# Reading a minibinder's interface with a DUF4258 protein

The binder covers a surface of helices and exposed strand, part hydrophobic and part charged, on a DUF4258 domain-containing protein from Bacillota. Its own 63 residues form a long loop and two helices.

Target: MNMKEIKKVLMTGKGKIIIGTHTKQRLIKRGYSKGDIVAAIFNGEIVERQGAYKVAIAGRDKDSNPIVVIIAKQSQLLFKVVTVMPPIDHHRFRESV

Starting binder: MSEEEDEDLLFKEEISKRIRKKLRKFYEKIEGKSPEEREEFFKELREIVEEYEKEYAKLEEKQ

The predicted pose of the binder on its target:
Amino acid sequence: MNMKEIKKVLMTGKGKIIIGTHTKQRLIKRGYSKGDIVAAIFNGEIVERQGAYKVAIAGRDKDSNPIVVIIAKQSQLLFKVVTVMPPIDHHRFRESV
Amino acid sequence: MSEEEDEDLLFKEEISKRIRKKLRKFYEKIEGKSPEEREEFFKELREIVEEYEKEYAKLEEKQ
């Protein structure tokens, strides 16, 4: 799984990036929107991998604040947002380069 | 009883086509650029994403 595959879903619409209703409600309560997730995926990069099918993407939300999006590949062209968090909770760094 | 539904983040052919086209054009602008060069394009990304959120919200109202 790489950033190109995930960005292609956003650009072409071939495939899906899904989010569960419970996860979405939790993220809204924490102040994150779908737009924040889309922005972070599109401008971000993988900073951690858990096996072949789960990655942490460090990017910026729509207001340019750093966030981490956890994405799981469920099948070819099907990705699921597992959660979103500030970098402090996952990685204690800010993107500098 | 399952209450868990999965929602497509980039939902719907009719709104997604225009947003995806904007994202593709944006990607072509920033591909190969340094992080410093990409910084000046972040406002454009935000505008595309805000438009996406507006269109998505309209579809959720129809549900």
């Amino acid at each position: 799984m790489n950033m190109k595959e995930i960005k292609k879903v956003l650009m072409t619409g071939k495939g899906k990036i899904i989010i569960g209703t419970h996860t979405k409600q939790r993220l809204i309560k924490r102040g994150y929107s779908k737009g924040d997730i889309v922005a972070a995926i599109f401008n971000g990069e993988i900073v951690e991998r858990q096996g072949a099918y789960k990655v942490a993407i460090a990017g910026r939300d729509k207001d340019s604040n750093p966030i981490v999006v956890i994405i799981a590949k469920q099948s070819q062209l099907l990705f699921k947002v597992v959660t979103v968090m500030p970098p402090i909770d996952h990685h204690r760094f800010r993107e500098s380069v | 009883m399952s209450e868990e539904e999965d929602e497509d983040l980039l939902f719907k052919e009719e709104i997604s086509k225009r947003i995806r086209k904007k994202l593709r054009k944006f990607y072509e602008k920033i591909e190969g650029k340094s992080p410093e060069e990409r910084e000046e394009f972040f406002k454009e990304l935000r505008e595309i994403v805000e438009e996406y959120e507006k269109e998505y919200a309209k579809l959720e109202e129809k549900q």

Structures and binding changes alike come from computation, not laboratory measurement. Each round mutates the reference, the best design so far, and only mutations that yield a new reference carry forward.

## Round 1: Leu23→Phe

Problem: What does Leu23→Phe do in the binder's first helix?

Solution: Predicted binding is about the same. Phe23 keeps leucine's contact with target Phe42 and adds Val38, but binder Arg20 leaves target Leu10 and Gly13, perhaps cancelling the gain.

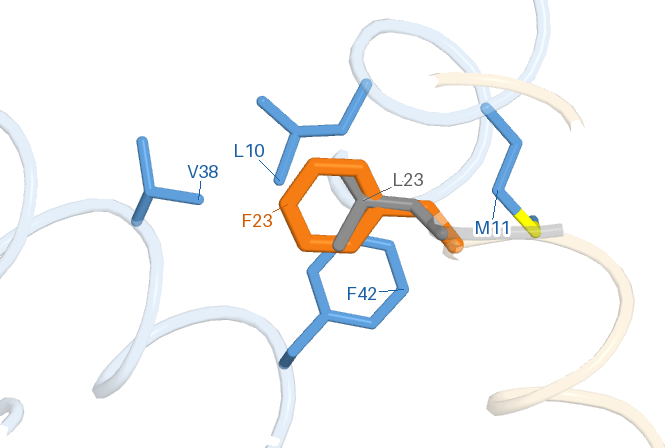
Leu23→Phe, with the old side chain gray, the new one orange, and target Val38 and Phe42 blue. Dashes in these pictures mark polar contacts in a single prediction; the text counts only contacts that most of the models share.

## Round 2: Leu9→Ser, Arg46→Lys

Problem: How does loop mutation Leu9→Ser fare with second-helix Arg46→Lys?

Solution: Predicted binding is stronger, making this the reference. Ser9 gives up leucine's packing and backbone bond to target Ile17, while binder Leu10 reaches target Ile37. Lys46 forms a salt bridge with target Asp63, which arginine only grazed. Either mutation could be responsible.

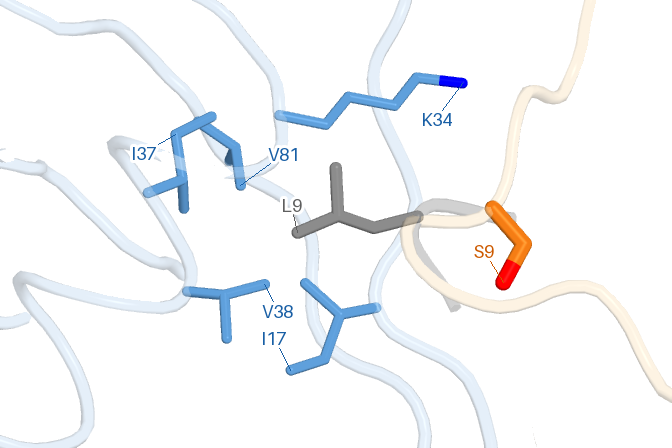
Leu9→Ser beside target Ile17, Lys34, Ile37 and Val38.

## Round 3: Phe11→Met, Phe42→Pro

Problem: What follows from Phe11→Met in the loop and Phe42→Pro in the second helix?

Solution: Predicted binding hardly moves. Binder Met11 rests on target Leu10, as phenylalanine did. Pro42 loses packing against target Arg60 and Lys62, suggesting that it is dispensable.

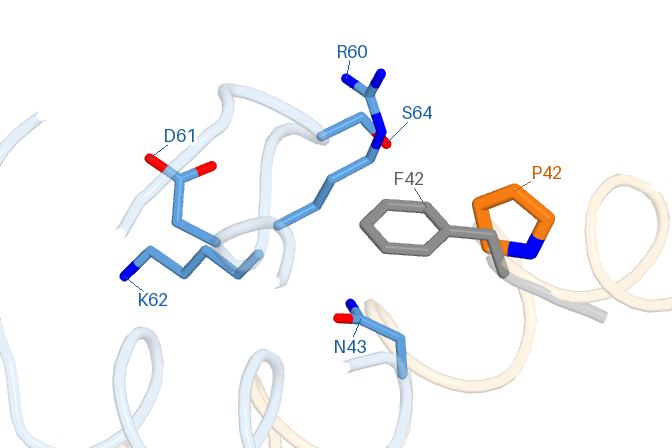
Phe42→Pro near target Arg60, Lys62 and Ser64.

## Round 4: Asp8→Gln, Ser9→Pro, Leu23→Phe, Arg24→Met

Problem: What if loop mutations Asp8→Gln and Ser9→Pro join first-helix Leu23→Phe and Arg24→Met?

Solution: Predicted binding stays level. Gln8 keeps the backbone bond to target Ile19 but trades salt bridges with target Lys24 and Lys34 for a hydrogen bond to Lys24. Pro9 makes little contact, and both helix positions keep their partners.

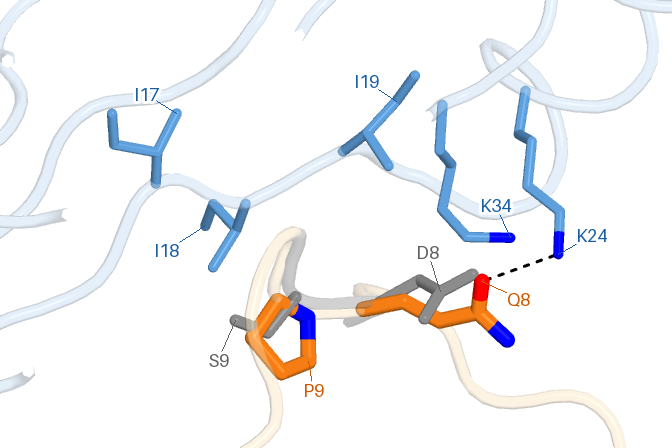
Asp8→Gln and Ser9→Pro beside target Ile19, Lys24 and Lys34.

## Round 5: Ser9→Tyr, Tyr52→Gln

Problem: How does Ser9→Tyr combine with second-helix Tyr52→Gln?

Solution: The pair gives weaker predicted binding. Tyr9 gains contacts with target Lys16 and Ile18, but Gln52 only brushes target Lys34, Gly35 and Val38, where the ring lay. That loss may outweigh the gain.

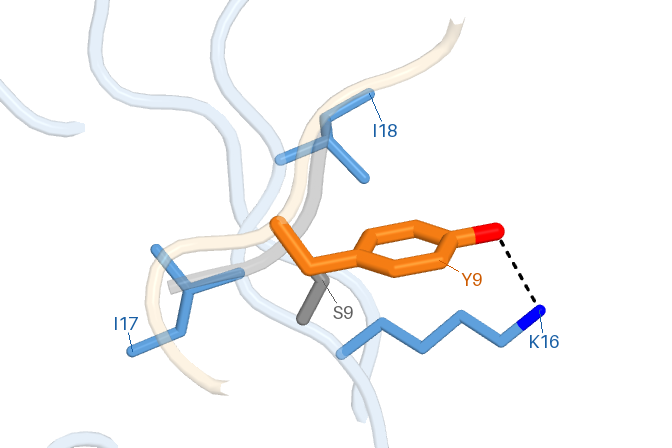
Ser9→Tyr beside target Lys16, Ile17 and Ile18.

## Round 6: Phe11→Asn

Problem: What does Phe11→Asn alone do in the loop?

Solution: Predicted binding is stronger, and the reference takes Asn11. Instead of touching target Leu10, it hydrogen-bonds to the backbone of target Gly15 and Ile17. A small amide seems to suit this strand edge.

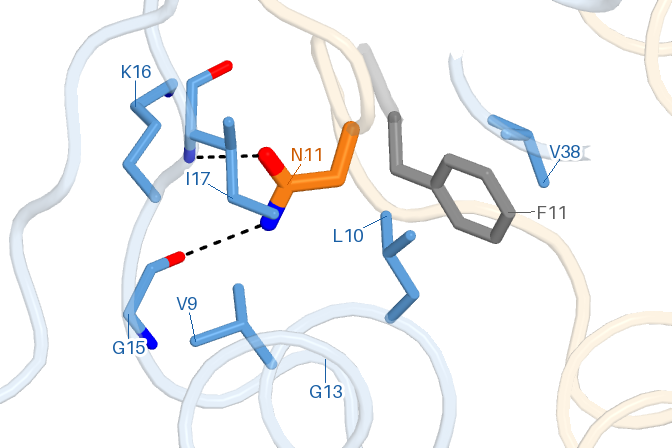
Phe11→Asn among target Leu10, Gly15 and Ile17.

## Round 7: Glu3→Leu, Leu23→Phe

Problem: What happens when Glu3→Leu, early in the loop, accompanies Leu23→Phe?

Solution: Stronger predicted binding makes this the reference. Phe23 again adds target Val38, and binder Tyr27 reaches target Lys4. Position 3 has no stable contact before or after, yet Phe23 alone was neutral earlier, so the credit is unclear.

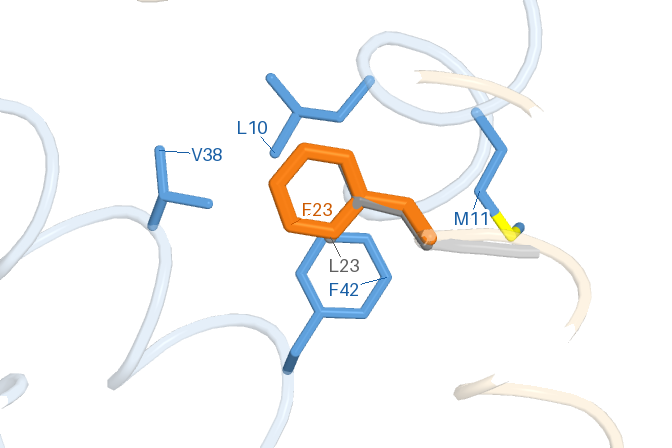
Leu23→Phe beside target Val38 and Phe42.

## Round 8: Asp6→Gly, Tyr56→Asp

Problem: How do loop Asp6→Gly and second-helix Tyr56→Asp fare?

Solution: Predicted binding is stronger, and both enter the reference. Gly6 gains a backbone hydrogen bond to target Thr21. Asp56 replaces packing against target Lys34 with a salt bridge. Flexibility and charge pairing may each contribute.

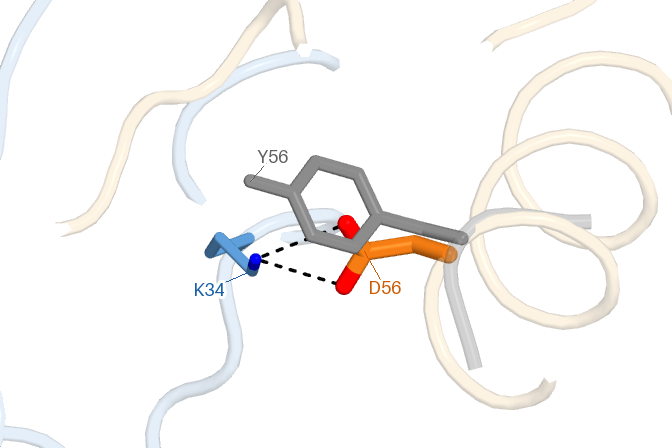
Tyr56→Asp beside target Lys34.

## Round 9: Glu7→Ser, Leu10→Ala

Problem: What do Glu7→Ser and Leu10→Ala do in the loop?

Solution: Predicted binding is far weaker. Binder Leu10 had paired with the backbone of target Ile17 and nestled among Ile17, Ile19, Lys34, Ile37 and Val38. Alanine holds none of these, and the binder shifts. Glu7 made only slight contact, so losing leucine is the likelier cause.

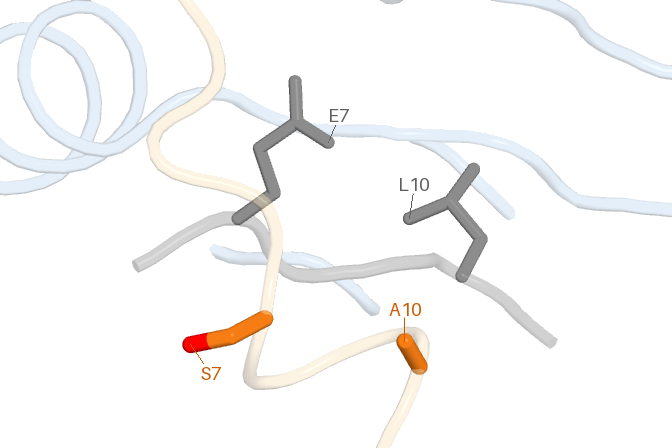
Leu10→Ala and Glu7→Ser, with the old binder overlaid on the new pose.

## Round 10: Asn11→Trp

Problem: How does the loop take Asn11→Trp?

Solution: Much weaker predicted binding results. Trp11 abandons the bonds to target Gly15 and Ile17 for contacts with target Leu10 and Val38. Binder Arg20 and Leu45 also lose contacts, suggesting that the bulky ring disturbs neighboring packing.

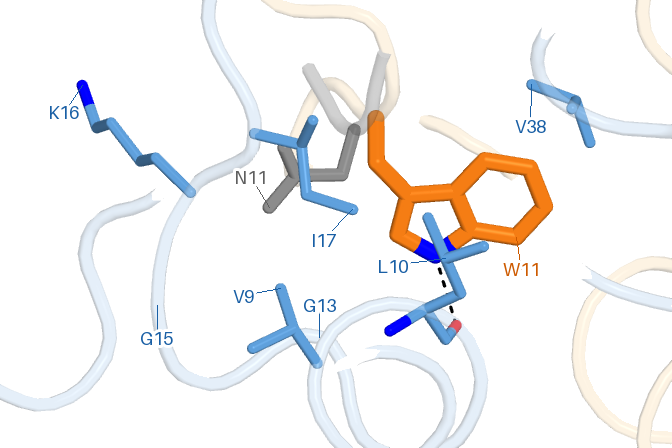
Asn11→Trp among target Leu10, Gly15, Ile17 and Val38.

## Round 11: Met1→Val, Ile30→Tyr

Problem: What comes of terminal Met1→Val with first-helix Ile30→Tyr?

Solution: Predicted binding is essentially unchanged. Val1 only skims the target. Tyr30 gains a hydrogen bond to target Asn43, but binder Phe42 leaves target Lys62 and Ser64, possibly an even trade.

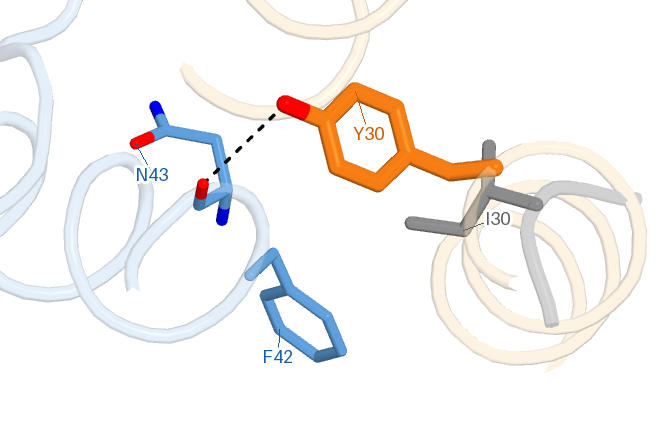
Ile30→Tyr beside target Phe42 and Asn43.

## Round 12: Asp8→Leu, Leu10→Ala

Problem: What if the loop carries Asp8→Leu and Leu10→Ala?

Solution: Predicted binding becomes far weaker. Ala10 disengages, and Leu8 takes over the backbone bond to target Ile17 without reaching Ile37 or Val38. Asp8's bonds to target Ile19, Lys24 and Lys34 vanish, so one leucine apparently cannot serve both positions.

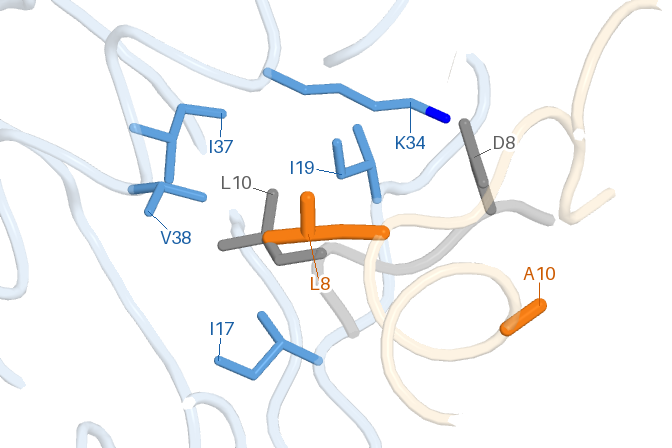
Asp8→Leu and Leu10→Ala near target Ile17, Ile19 and Lys34, with the old binder overlaid on the new pose.

## Round 13: Met1→Gln, Asp8→Thr, Glu39→Gln, Phe42→Ser

Problem: How do loop mutations Met1→Gln and Asp8→Thr combine with second-helix Glu39→Gln and Phe42→Ser?

Solution: Predicted binding is stronger, giving a new reference. Thr8 loses aspartate's salt bridges but keeps the backbone pairing, packs against target Ile19 and Lys24, and hydrogen-bonds to Lys34. Gln1 reaches target Lys16, Gln39 swaps a salt bridge for packing against target Arg60, and Ser42 largely withdraws. No single mutation can be credited.

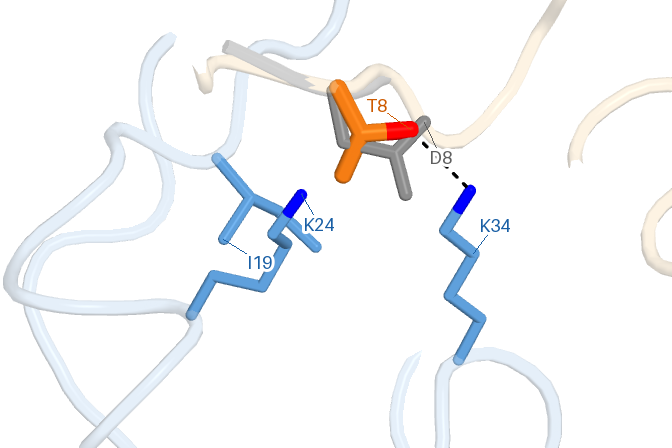
Asp8→Thr beside target Ile19, Lys24 and Lys34.

## Round 14: Gln39→Tyr

Problem: What does Gln39→Tyr do in the second helix?

Solution: Little changes in predicted binding. Tyr39 keeps target Arg60 and adds Asn43, so extra contact here seems to matter little.

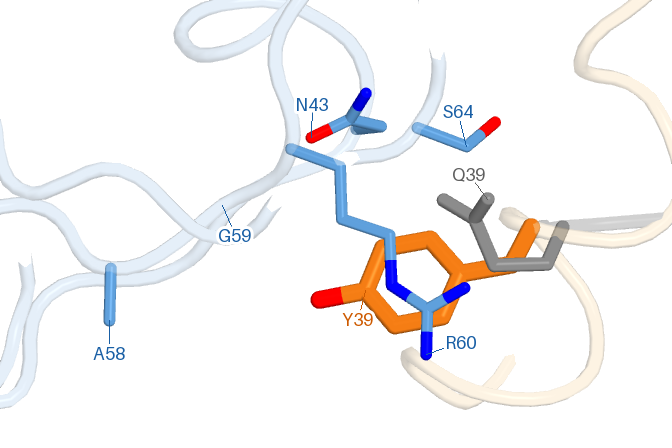
Gln39→Tyr beside target Asn43 and Arg60.

## Round 15: Asn11→Met, Lys62→Ala

Problem: How does Asn11→Met fare with Lys62→Ala near the binder's end?

Solution: Predicted binding holds steady. Binder Met11 loses asparagine's hydrogen bonds but lies against target Leu10, perhaps compensating without tryptophan's bulk. Binder position 62 has no lasting contact either way.

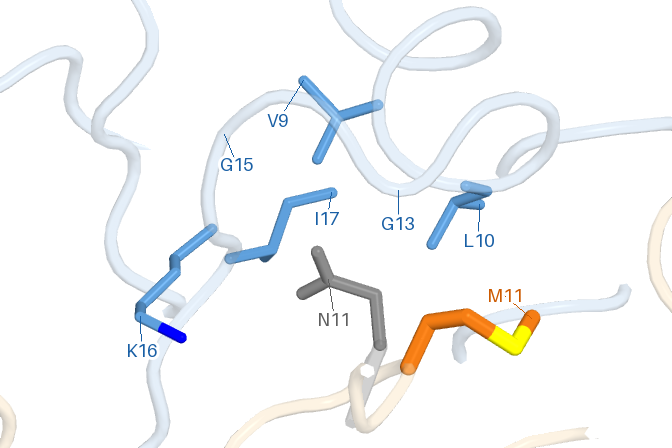
Asn11→Met among target Leu10, Gly15 and Ile17.

## Round 16: Gly6→Asn, Thr8→Gln

Problem: What follows from Gly6→Asn and Thr8→Gln in the loop?

Solution: The variant's predicted binding is far weaker. Asn6 bonds to target Thr21 but no longer Lys24, and binder positions 8 and 10 stop packing against target Ile19. Larger side chains may unseat the loop, though Gln8 was tolerated in round 4.

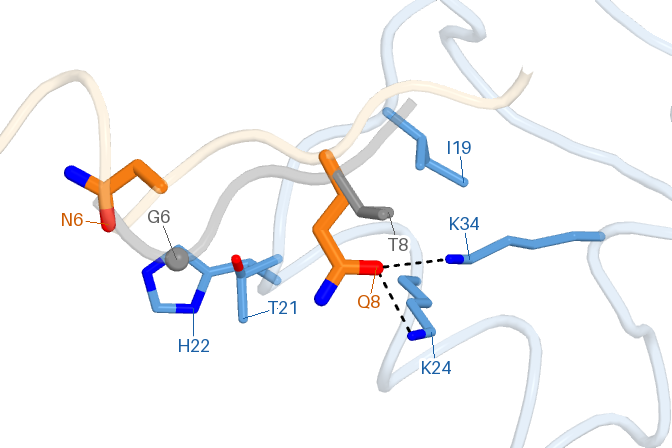
Thr8→Gln and Gly6→Asn near target Ile19, Thr21 and Lys24.

## Round 17: Ser9→Pro, Asn11→Met

Problem: What do loop mutations Ser9→Pro and Asn11→Met do together?

Solution: Predicted binding is weaker. Pro9 loses serine's backbone bond to target Lys34, and methionine again forfeits the bonds to target Gly15 and Ile17. Each appeared in a neutral variant, so the losses may compound.

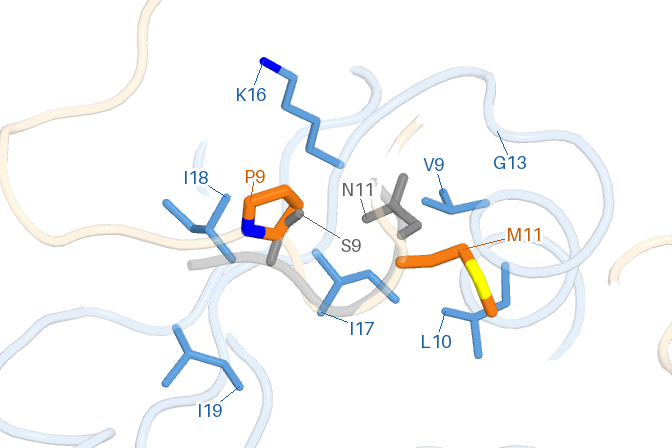
Asn11→Met and Ser9→Pro near target Leu10, Ile17 and Ile18.

## Round 18: Leu10→Pro, Phe23→Trp, Arg24→Tyr, Arg38→Gly

Problem: What happens with Leu10→Pro in the loop and Phe23→Trp, Arg24→Tyr and Arg38→Gly in the helices?

Solution: Predicted binding is much weaker. The binder cannot be placed reliably, so its new contacts are unknown. Proline lacks a backbone amide hydrogen and may break the pairing with target Ile17, but any of the four could contribute.

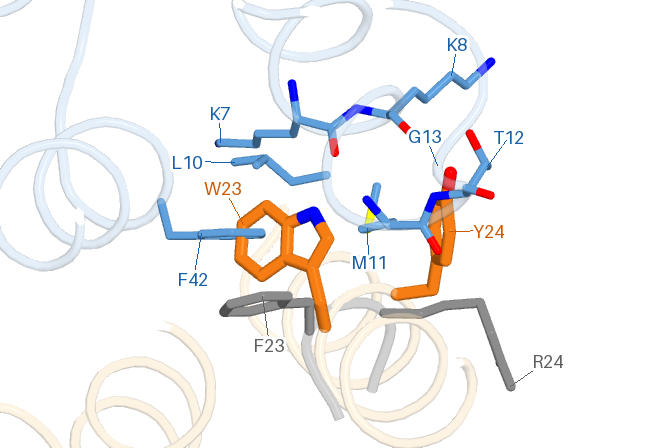
Phe23→Trp and Arg24→Tyr near target Met11 and Phe42, with the variant overlaid on the earlier pose.

## The final design

The best design is the reference from round 13, with far stronger predicted binding than the start. It carries the mutations of rounds 2, 6, 7, 8 and 13.

Final binder: QSLEEGETSLNKEEISKRIRKKFRKFYEKIEGKSPEERQEFSKELKEIVEEYEKEDAKLEEKQ

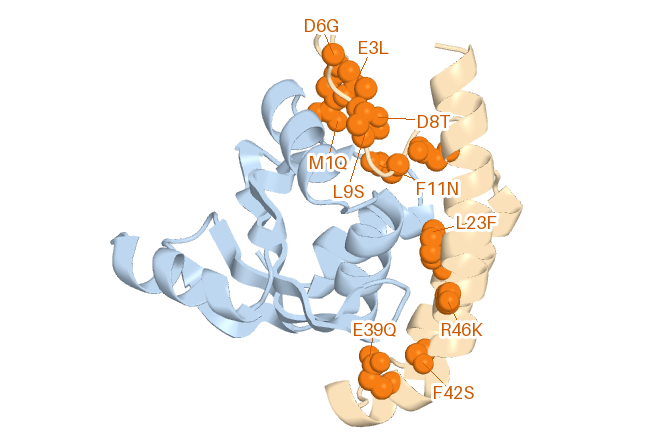
The final complex, with the target pale blue, the binder pale orange and mutated side chains as orange spheres.

## What this target wants

The predictions favor a loop whose backbone pairs with target Ile17 and Ile19. Binder Leu10 appears to be its hydrophobic anchor, supported by compact Gly6, Thr8 and Ser9 and by hydrogen-bonding Asn11, where methionine can be tolerated.

On the helices, they favor aromatic rings at binder positions 23 and 52 around target Val38, an acid at 56 facing target Lys34, and lysine at 46 facing target Asp63, although this evidence comes from combined mutations. Binder positions 30, 39 and 42 look permissive.

The predictions argue against replacing binder Leu10 with alanine or proline, putting tryptophan at 11, enlarging 6 and 8 together, or pairing Pro9 with Met11 or Tyr9 with Gln52.